Designing a nanobody against a halobacterial histone acetyltransferase

A tryptophan on a helix stands out at this binding site, on a histone acetyltransferase from Halobacteria. The site also includes tyrosines, acidic loop residues and several basic side chains.

Target sequence: MTRRLPLPDVRPTQLYISSEKLEGVLDWFDFDEPNGDPLPAFEHEGTWYLSDGHTRAVAAVLAGAETLQIRRDEHVREEYDFDAYLTCIEWCDDAGVETVRDLIGRVVEPETFEERWSERCQSIHE

Starting nanobody sequence: QVQLVESGGGLVQAEGSLRLSCLVSGDDISDDAMGWYRQAPGKQREFVARINAIFSTIYADSVRGRFTISKDNSKKTLYLQMGSLQPEDTAVYYCRLEPYHDYWGQGTQVTVSS

Modelled complex:
């Protein structure tokens, strides 16, 4: 099921955006149709969170979107380690990253993304 | 243009091991979910394993405990370490970059002999 939510009603689970990934997304992104394919998300305690597609969401915001089109990601609660996502939510809350717009100021070089985000996520599973 | 190229397939004896690689070019994979699928002759393509952007993993029941998915964002490469291989694992293995453009590789053949 697909739904369209106001930008503030969809929260991130990622603290940074890789500049290399953003460049790649912007090469193919349709700025005239910023809500093309729905973004995967899950609901937790009455709030919707992105499970994937954060760079596409940033591209949509840069294109002027005020809403995001999402779909339920059934894997998050049923198959993935849901506690890992809860940890990411806490990290975003602690950093004041509450909406996708907050990620615009968090675009970093790929090496920094790996150091500050990917390695941190890997530590959850060690 | 985004391209996915699988490698590392081949002929191996039962109980053997192989490591498949999938090199992605034309994109950064750091915050993408990626997966492996396989297709045996005359069968539908089936899910094998998936890893998401926060490194959480899912495995099909038939491979759990024998296969390990991983990815290296800096090398733009997805891996599948396959152990305890059986003849029923014989298939063409495909990597997939998800979710929004649904990019697939051309596949690499794995053949497990008894």
């Amino acid at each position: 099921m697909t739904r369209r939510l106001p930008l503030p009603d969809v929260r991130p689970t990622q603290l940074y955006i890789s500049s290399e990934k953003l460049e790649g997304v912007l090469d193919w992104f349709d700025f005239d149709e910023p809500n093309g394919d729905p973004l995967p998300a899950f609901e937790h305690e009455g709030t919707w969170y992105l499970s994937d597609g954060h760079t596409r969401a940033v591209a949509a915001v840069l294109a002027g979107a005020e809403t995001l089109q999402i779909r339920r990601d059934e894997h998050v609660r049923e198959e993935y380690d849901f506690d890992a996502y809860l940890t990411c939510i806490e990290w975003c809350d602690d950093a004041g990253v509450e909406t996708v717009r907050d990620l615009i100021g968090r675009v970093v070089e790929p090496e920094t993304f790996e150091e500050r985000w990917s390695e941190r996520c890997q530590s959850i599973h060690e | 243009q985004v391209q996915l190229v699988e490698s590392g397939g081949g002929l191996v004896q039962a109980e053997g091991s192989l490591r498949l690689s999938c090199l992605v070019s034309g994109d950064d994979i750091s915050d993408d979910a990626m997966g492996w699928y396989r297709q045996a002759p005359g069968k539908q393509r089936e899910f094998v394993a998936r890893i998401n952007a926060i490194f959480s993993t899912i495995y099909a029941d038939s491979v759990r405990g024998r296969f390990t998915i991983s990815k290296d964002n800096s090398k733009k490469t997805l891996y599948l370490q396959m152990g305890s291989l059986q003849p029923e694992d014989t298939a063409v293995y495909y990597c997939r970059l998800e979710p929004y453009h649904d990019y697939w590789g051309q596949g690499t053949q794995v053949t497990v002999s008894s």

All structures and binding outcomes here are computational estimates, and none has been measured. Residues are numbered sequentially along each chain, without an antibody numbering scheme.

In the starting model, the binder's CDR3 loop rests on that tryptophan, target Trp28. CDR1 forms salt bridges with target Lys21, while CDR2 lies against target Tyr80, Tyr85 and the helix bearing His125. Each design changes the running best, initially the starting nanobody. Residues belong to the binder unless identified as the target's.

1. Q: What follows from changing Ile58 to Val in CDR2?

A: The change is predicted to be tolerated, with about the same rank, and the starting nanobody remains the running best. The shorter valine loses target His75 but still lies against target Glu79 and Tyr80. Arg50 gains a salt bridge with that glutamate, which may offset the lost packing.

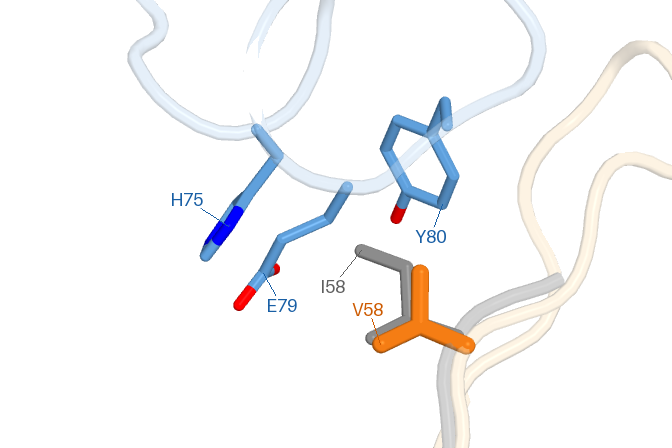
Ile58 to Val beside target His75, Glu79 and Tyr80, with the old side chain gray, the new one orange and target residues blue. These views use one predicted model apiece and draw its polar contacts as dashes; the text counts only contacts that most of the models share.

2. Q: How does the binder fare with Ile29 to Phe and Asp31 to Leu in CDR1, plus Ile58 to Phe?

A: The modelled interface improves, and this becomes the running best. Leu31 trades aspartate's hydrogen bonds to target Gln14 and Thr55 for packing against target Pro40 and Asp52. Phe29 only grazes the target, and Phe58 keeps target Glu79 and Tyr80. The binder shifts, with Asp27 giving up its salt bridge to target Lys21 and bonding through its backbone to target Trp28. Leucine plausibly suits the nonpolar proline ring, but no change is isolated.

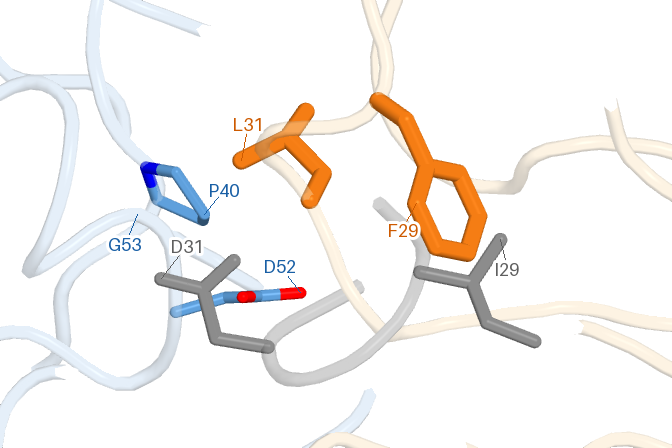
Asp31 to Leu and Ile29 to Phe with target Pro40, Asp52 and Gly53, the old binder laid onto the new pose.

3. Q: What is the effect of Ser30 to Asp in CDR1?

A: The rank hardly moves, so the change is not kept. Serine lies against target Arg56, whereas aspartate meets target Gly53 and hydrogen-bonds to the side chain and backbone of target Thr55. The cost of stripping water from a carboxylate may cancel what these bonds offer.

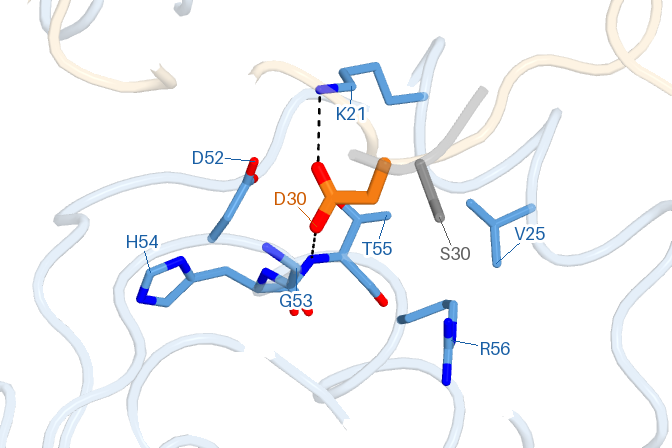
Ser30 to Asp with target Lys21, Gly53, Thr55 and Arg56.

4. Q: What happens with Leu31 to Asp and Ala33 to Thr in CDR1, and Ala53 to Ser in CDR2?

A: This design ranks worse and is set aside. Asp31 hydrogen-bonds to target Thr55 but loses leucine's packing against target Pro40 and Asp52. As the pose shifts, binder positions 32 and 33 lose their backbone bonds to target Asp52, while position 53 stays marginal. Loosening around that aspartate is a possible cause.

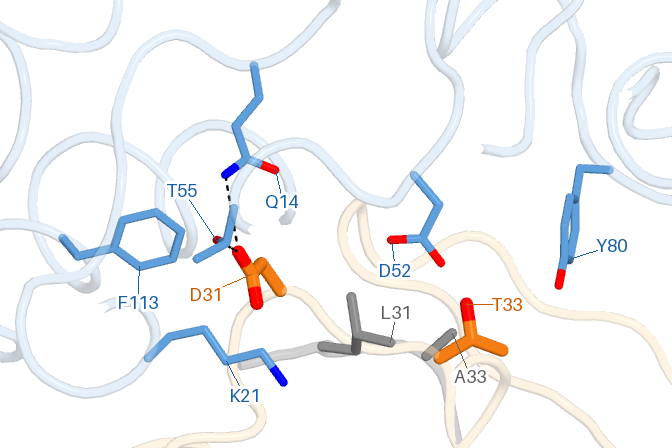
Leu31 to Asp and Ala33 to Thr with target Lys21, Asp52, Thr55 and Tyr80, the old binder laid onto the new pose.

5. Q: What about Asp27 to Phe in CDR1, with Phe55 to Asn and Ser56 to Tyr in CDR2?

A: The combination is predicted to be severely damaging and is dropped. In the running best, Asp27 contacts target Trp28, Phe55 covers target Ser118, Cys121 and Gln122, and Ser56 adjoins target Tyr80. The variant cannot be placed reliably, so its contacts cannot show which change is responsible.

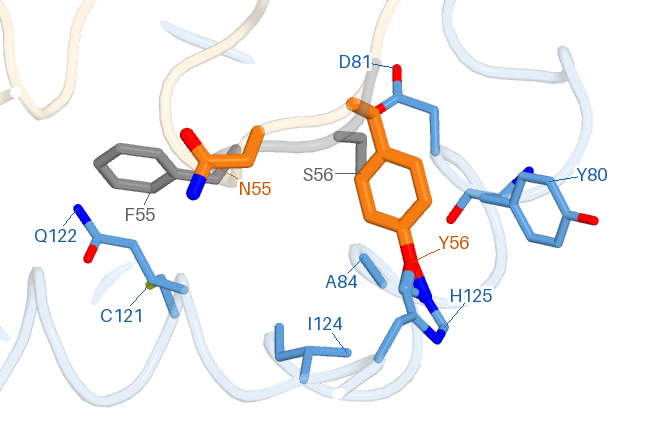
Ser56 to Tyr and Phe55 to Asn with target Tyr80, Cys121, Gln122 and His125.

6. Q: How do Leu31 to Asp, Phe55 to Gly and Phe58 to Tyr perform together?

A: The modelled interface deteriorates sharply, and the running best stands. Asp31 hydrogen-bonds to target His54 and Thr55 but brings negative charge near target Asp52, where leucine packed. Glycine gives up phenylalanine's packing on the target helix, and Asp32 loses its salt bridge to target Lys21. Tyr58 keeps the same partners, making the other changes likelier causes.

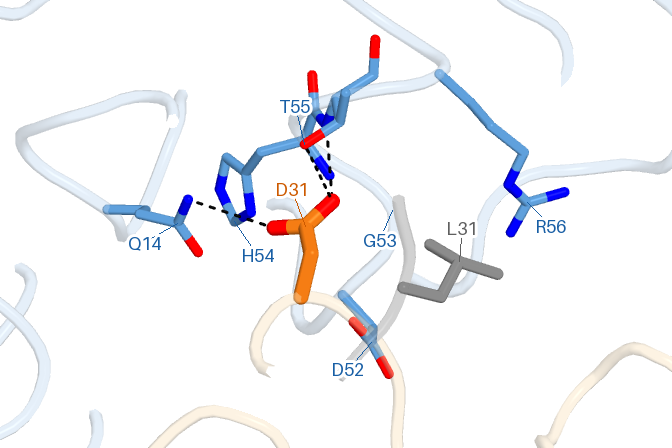
Leu31 to Asp with target Asp52, His54 and Thr55, the old binder laid onto the new pose.

7. Q: What comes of Asp28 to Phe in CDR1, alongside Leu31 to Met and Phe58 to Asn?

A: The design ranks far worse and is discarded. Neither Phe28 nor Met31 holds a lasting contact, whereas Asp28 met target Trp28 and Leu31 met target Pro40 and Asp52. Asn58 bonds to the backbone of target Glu79 but leaves target Tyr80. Hydrophobic character alone seems insufficient to seat CDR1.

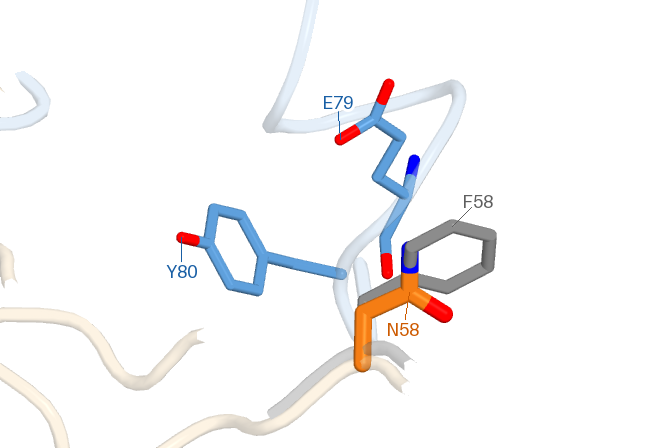
Phe58 to Asn with target Glu79 and Tyr80.

8. Q: Where do Leu31 to Asp, Phe55 to Gly and Phe58 to Leu leave the binder?

A: They are computed to be strongly unfavorable, and none is kept. The replaced side chains packed against target Pro40, Cys121 and Tyr80, respectively, among others. No dependable pose emerges to explain the result, though the overlap with design 6 casts suspicion on Asp31 and Gly55.

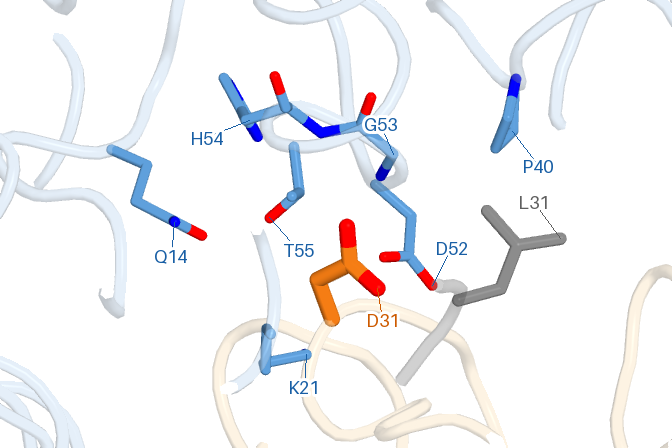
Leu31 to Asp with target Pro40, Asp52 and Thr55, the variant laid onto the earlier design's pose.

9. Q: What does Phe55 to Tyr do?

A: It is computed to be roughly neutral, so phenylalanine stays. Tyrosine preserves the packing against target Ser118, Cys121 and Gln122 and the bond from its backbone to target His125. Ser56 gains a bond to the backbone of target Asp81. The shared ring appears to do the work, with little added by the hydroxyl.

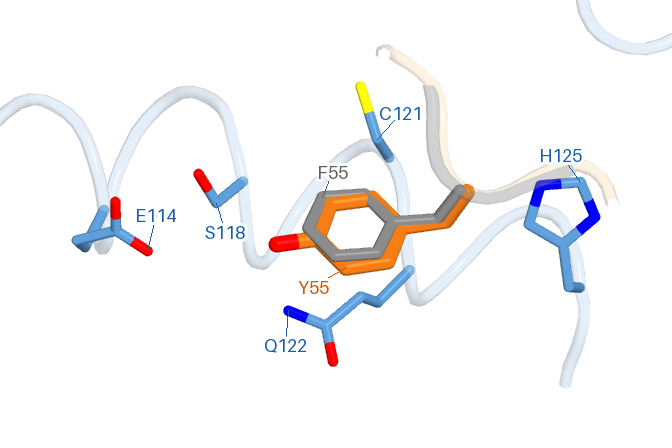
Phe55 to Tyr with target Ser118, Cys121, Gln122 and His125.

10. Q: How does a design with Asp28 to Glu, Phe55 to Thr and Ser56 to Gln compare?

A: It ranks worse and is not carried forward. Glu28 leaves target Trp28 for a salt bridge with target Arg56, but also approaches the negative target Asp37. Thr55 merely brushes the helix that phenylalanine covered. Gln56 bonds to target His125 while leaving target Tyr80, and Asn52 loses its bond to target Tyr85. The new polar contacts apparently fail to repay these losses.

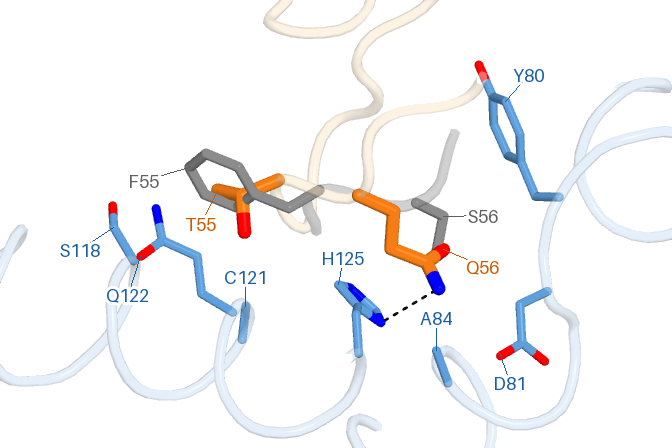
Ser56 to Gln and Phe55 to Thr with target Tyr80, Ser118, Cys121 and His125.

11. Q: What results from Leu31 to Asp, Ser56 to Asp and Phe58 to Ala?

A: The modelled interface deteriorates, leaving the running best unchanged. In a shifted pose, Asp31 returns to target Gln14 and Thr55 at the expense of leucine's packing. Asp56 adds a bond to the backbone of target Asp81, and Ala58 meets target Glu79 and Tyr80 with a much smaller side chain. Reduced nonpolar contact may account for the decline.

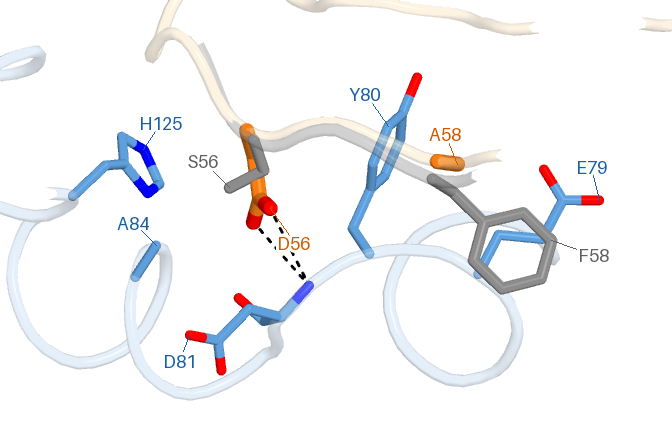
Ser56 to Asp and Phe58 to Ala with target Glu79, Tyr80, Asp81 and His125.

12. Q: What is the outcome of Ser56 to Lys?

A: This change alone is predicted to be highly damaging, and serine is retained. Serine sits against target Tyr80 while its backbone bonds to target His125. A long, charged lysine may not fit there, but the variant has no trustworthy pose to confirm this.

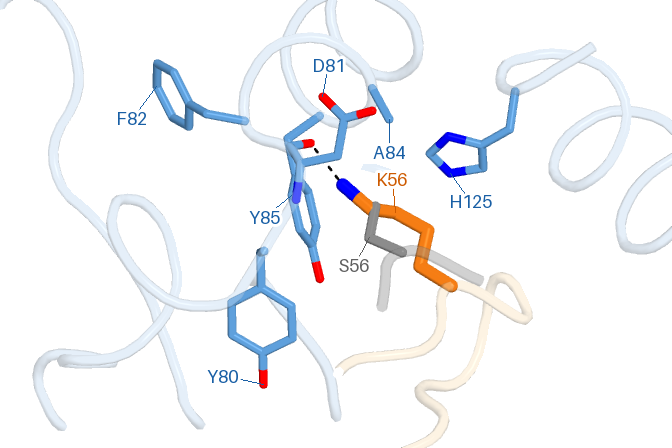
Ser56 to Lys with target Tyr80, Asp81, Tyr85 and His125.

13. Q: How do Phe55 to Gly, Ser56 to Thr and Phe58 to Ile affect the design?

A: Together they are computed to be unfavorable and are left behind. Gly55 loses hold of the target helix, Thr56 moves from target Tyr80 toward target Asp81, and Ile58 keeps that tyrosine but loses target Glu79. Asn52 also stops bonding to target Tyr85, suggesting that CDR2 as a whole sits less snugly.

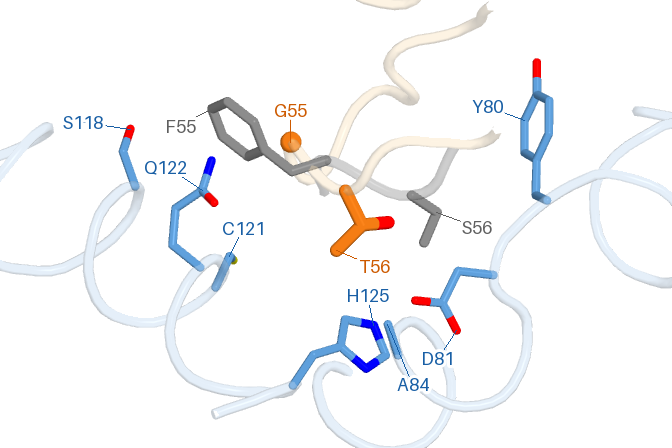
Ser56 to Thr and Phe55 to Gly with target Tyr80, Asp81, Cys121 and His125.

14. Q: What follows from Pro99 to Asp in CDR3?

A: The change is predicted to be advantageous and joins the running best. Proline makes no consistent target contact, while aspartate forms a salt bridge with target Arg71. Neighboring Tyr100 loses its packing against target Pro40 and Arg71, and Ser56 gains a bond to the backbone of target Asp81. The charge pair is the likeliest explanation, although removing proline may also free the loop.

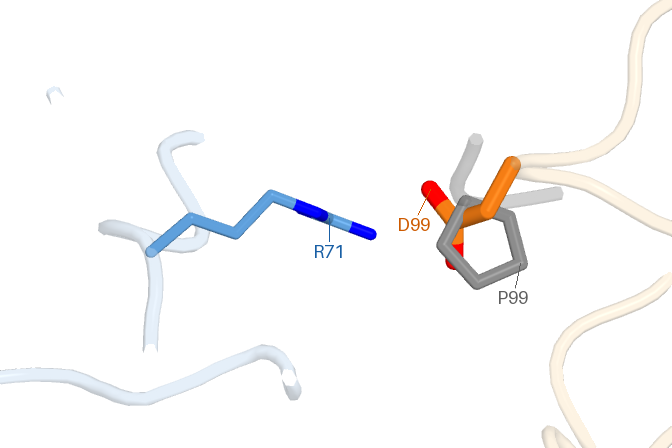
Pro99 to Asp with target Arg71.

15. Q: What happens with Asp28 to Thr, Phe29 to Ile and Ser30 to Asp, all in CDR1?

A: The design ranks better and becomes the running best. Where Asp28 only skimmed target Trp28, Thr28 bonds to it through the binder backbone and rests against target Lys21 and Gly24. Asp30 gives up serine's contact with the tryptophan and bonds to the backbone of target Thr55 and Arg56, whose amide groups can suit a carboxylate. Position 29 remains peripheral. Since Ser30 to Asp was neutral in design 3, any benefit from it probably depends on its surroundings.

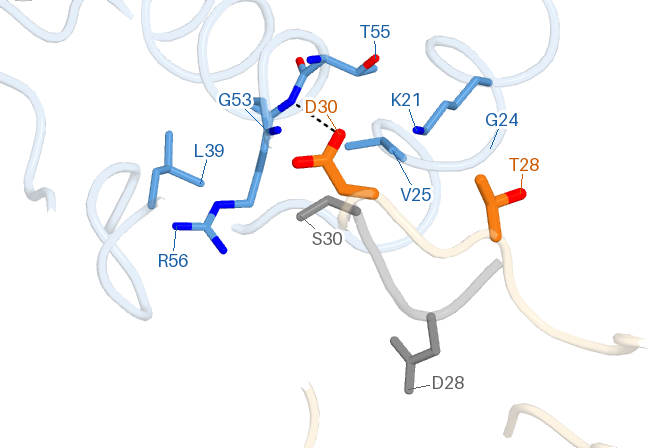
Ser30 to Asp and Asp28 to Thr with target Lys21, Gly24, Thr55 and Arg56.

16. Q: How does the binder fare with Asp32 to Tyr in CDR1, plus Asn52 to Tyr and Phe55 to His in CDR2?

A: It ranks far worse, and the running best holds. The changes remove side chains that pair with target Lys21, hydrogen-bond to target Tyr85 and lie against target Ser118 and Gln122. Bulky tyrosines may crowd these polar sites, but the variant's placement is too uncertain to tell.

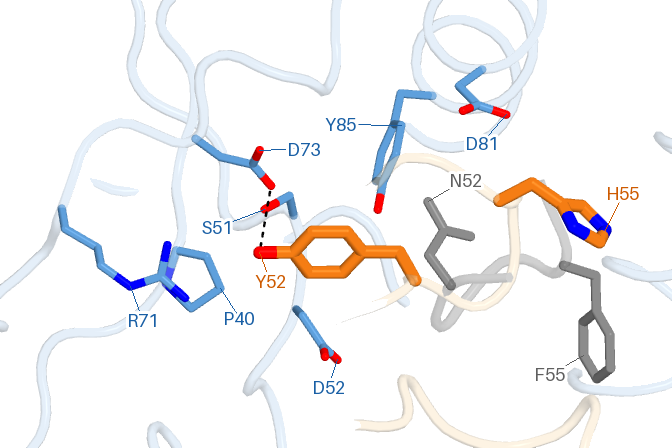
Asn52 to Tyr and Phe55 to His with target Pro40, Asp52, Arg71 and Tyr85.

Design 15 is the overall best and ranks far better than the start. It carries Asp28 to Thr, Ser30 to Asp, Asp31 to Leu, Ile58 to Phe and Pro99 to Asp, with position 29 back to isoleucine, and its interface is predicted with confidence.

Final sequence: QVQLVESGGGLVQAEGSLRLSCLVSGDTIDLDAMGWYRQAPGKQREFVARINAIFSTFYADSVRGRFTISKDNSKKTLYLQMGSLQPEDTAVYYCRLEDYHDYWGQGTQVTVSS

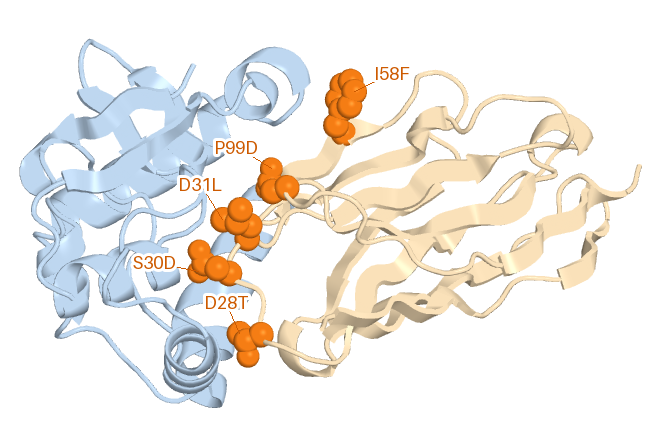
The whole final complex, with the target pale blue, the binder pale orange and side chains that differ from the start as orange spheres.

In CDR1, the predictions favor Leu31 against target Pro40 and Asp52, flanked by small polar or acidic residues: Thr28, Asp30 at the backbone of target Thr55 and Arg56, and Asp32 paired with target Lys21. These preferences rest on combined changes. In CDR3, they favor Asp99 facing target Arg71, the only improvement traced to a single change.

In CDR2, they favor phenylalanine or tyrosine at 55 on the target helix, a small serine at 56, and Asn52 bonded to target Tyr85. Position 58 accepts nonpolar side chains of different sizes. Arg50 and Ile54 also carry the modelled interface, though neither is varied. The clearest thing to avoid is lysine at 56. Designs that restore aspartate at 31 or remove the six-membered ring at 55 also consistently rank worse, although always alongside other changes.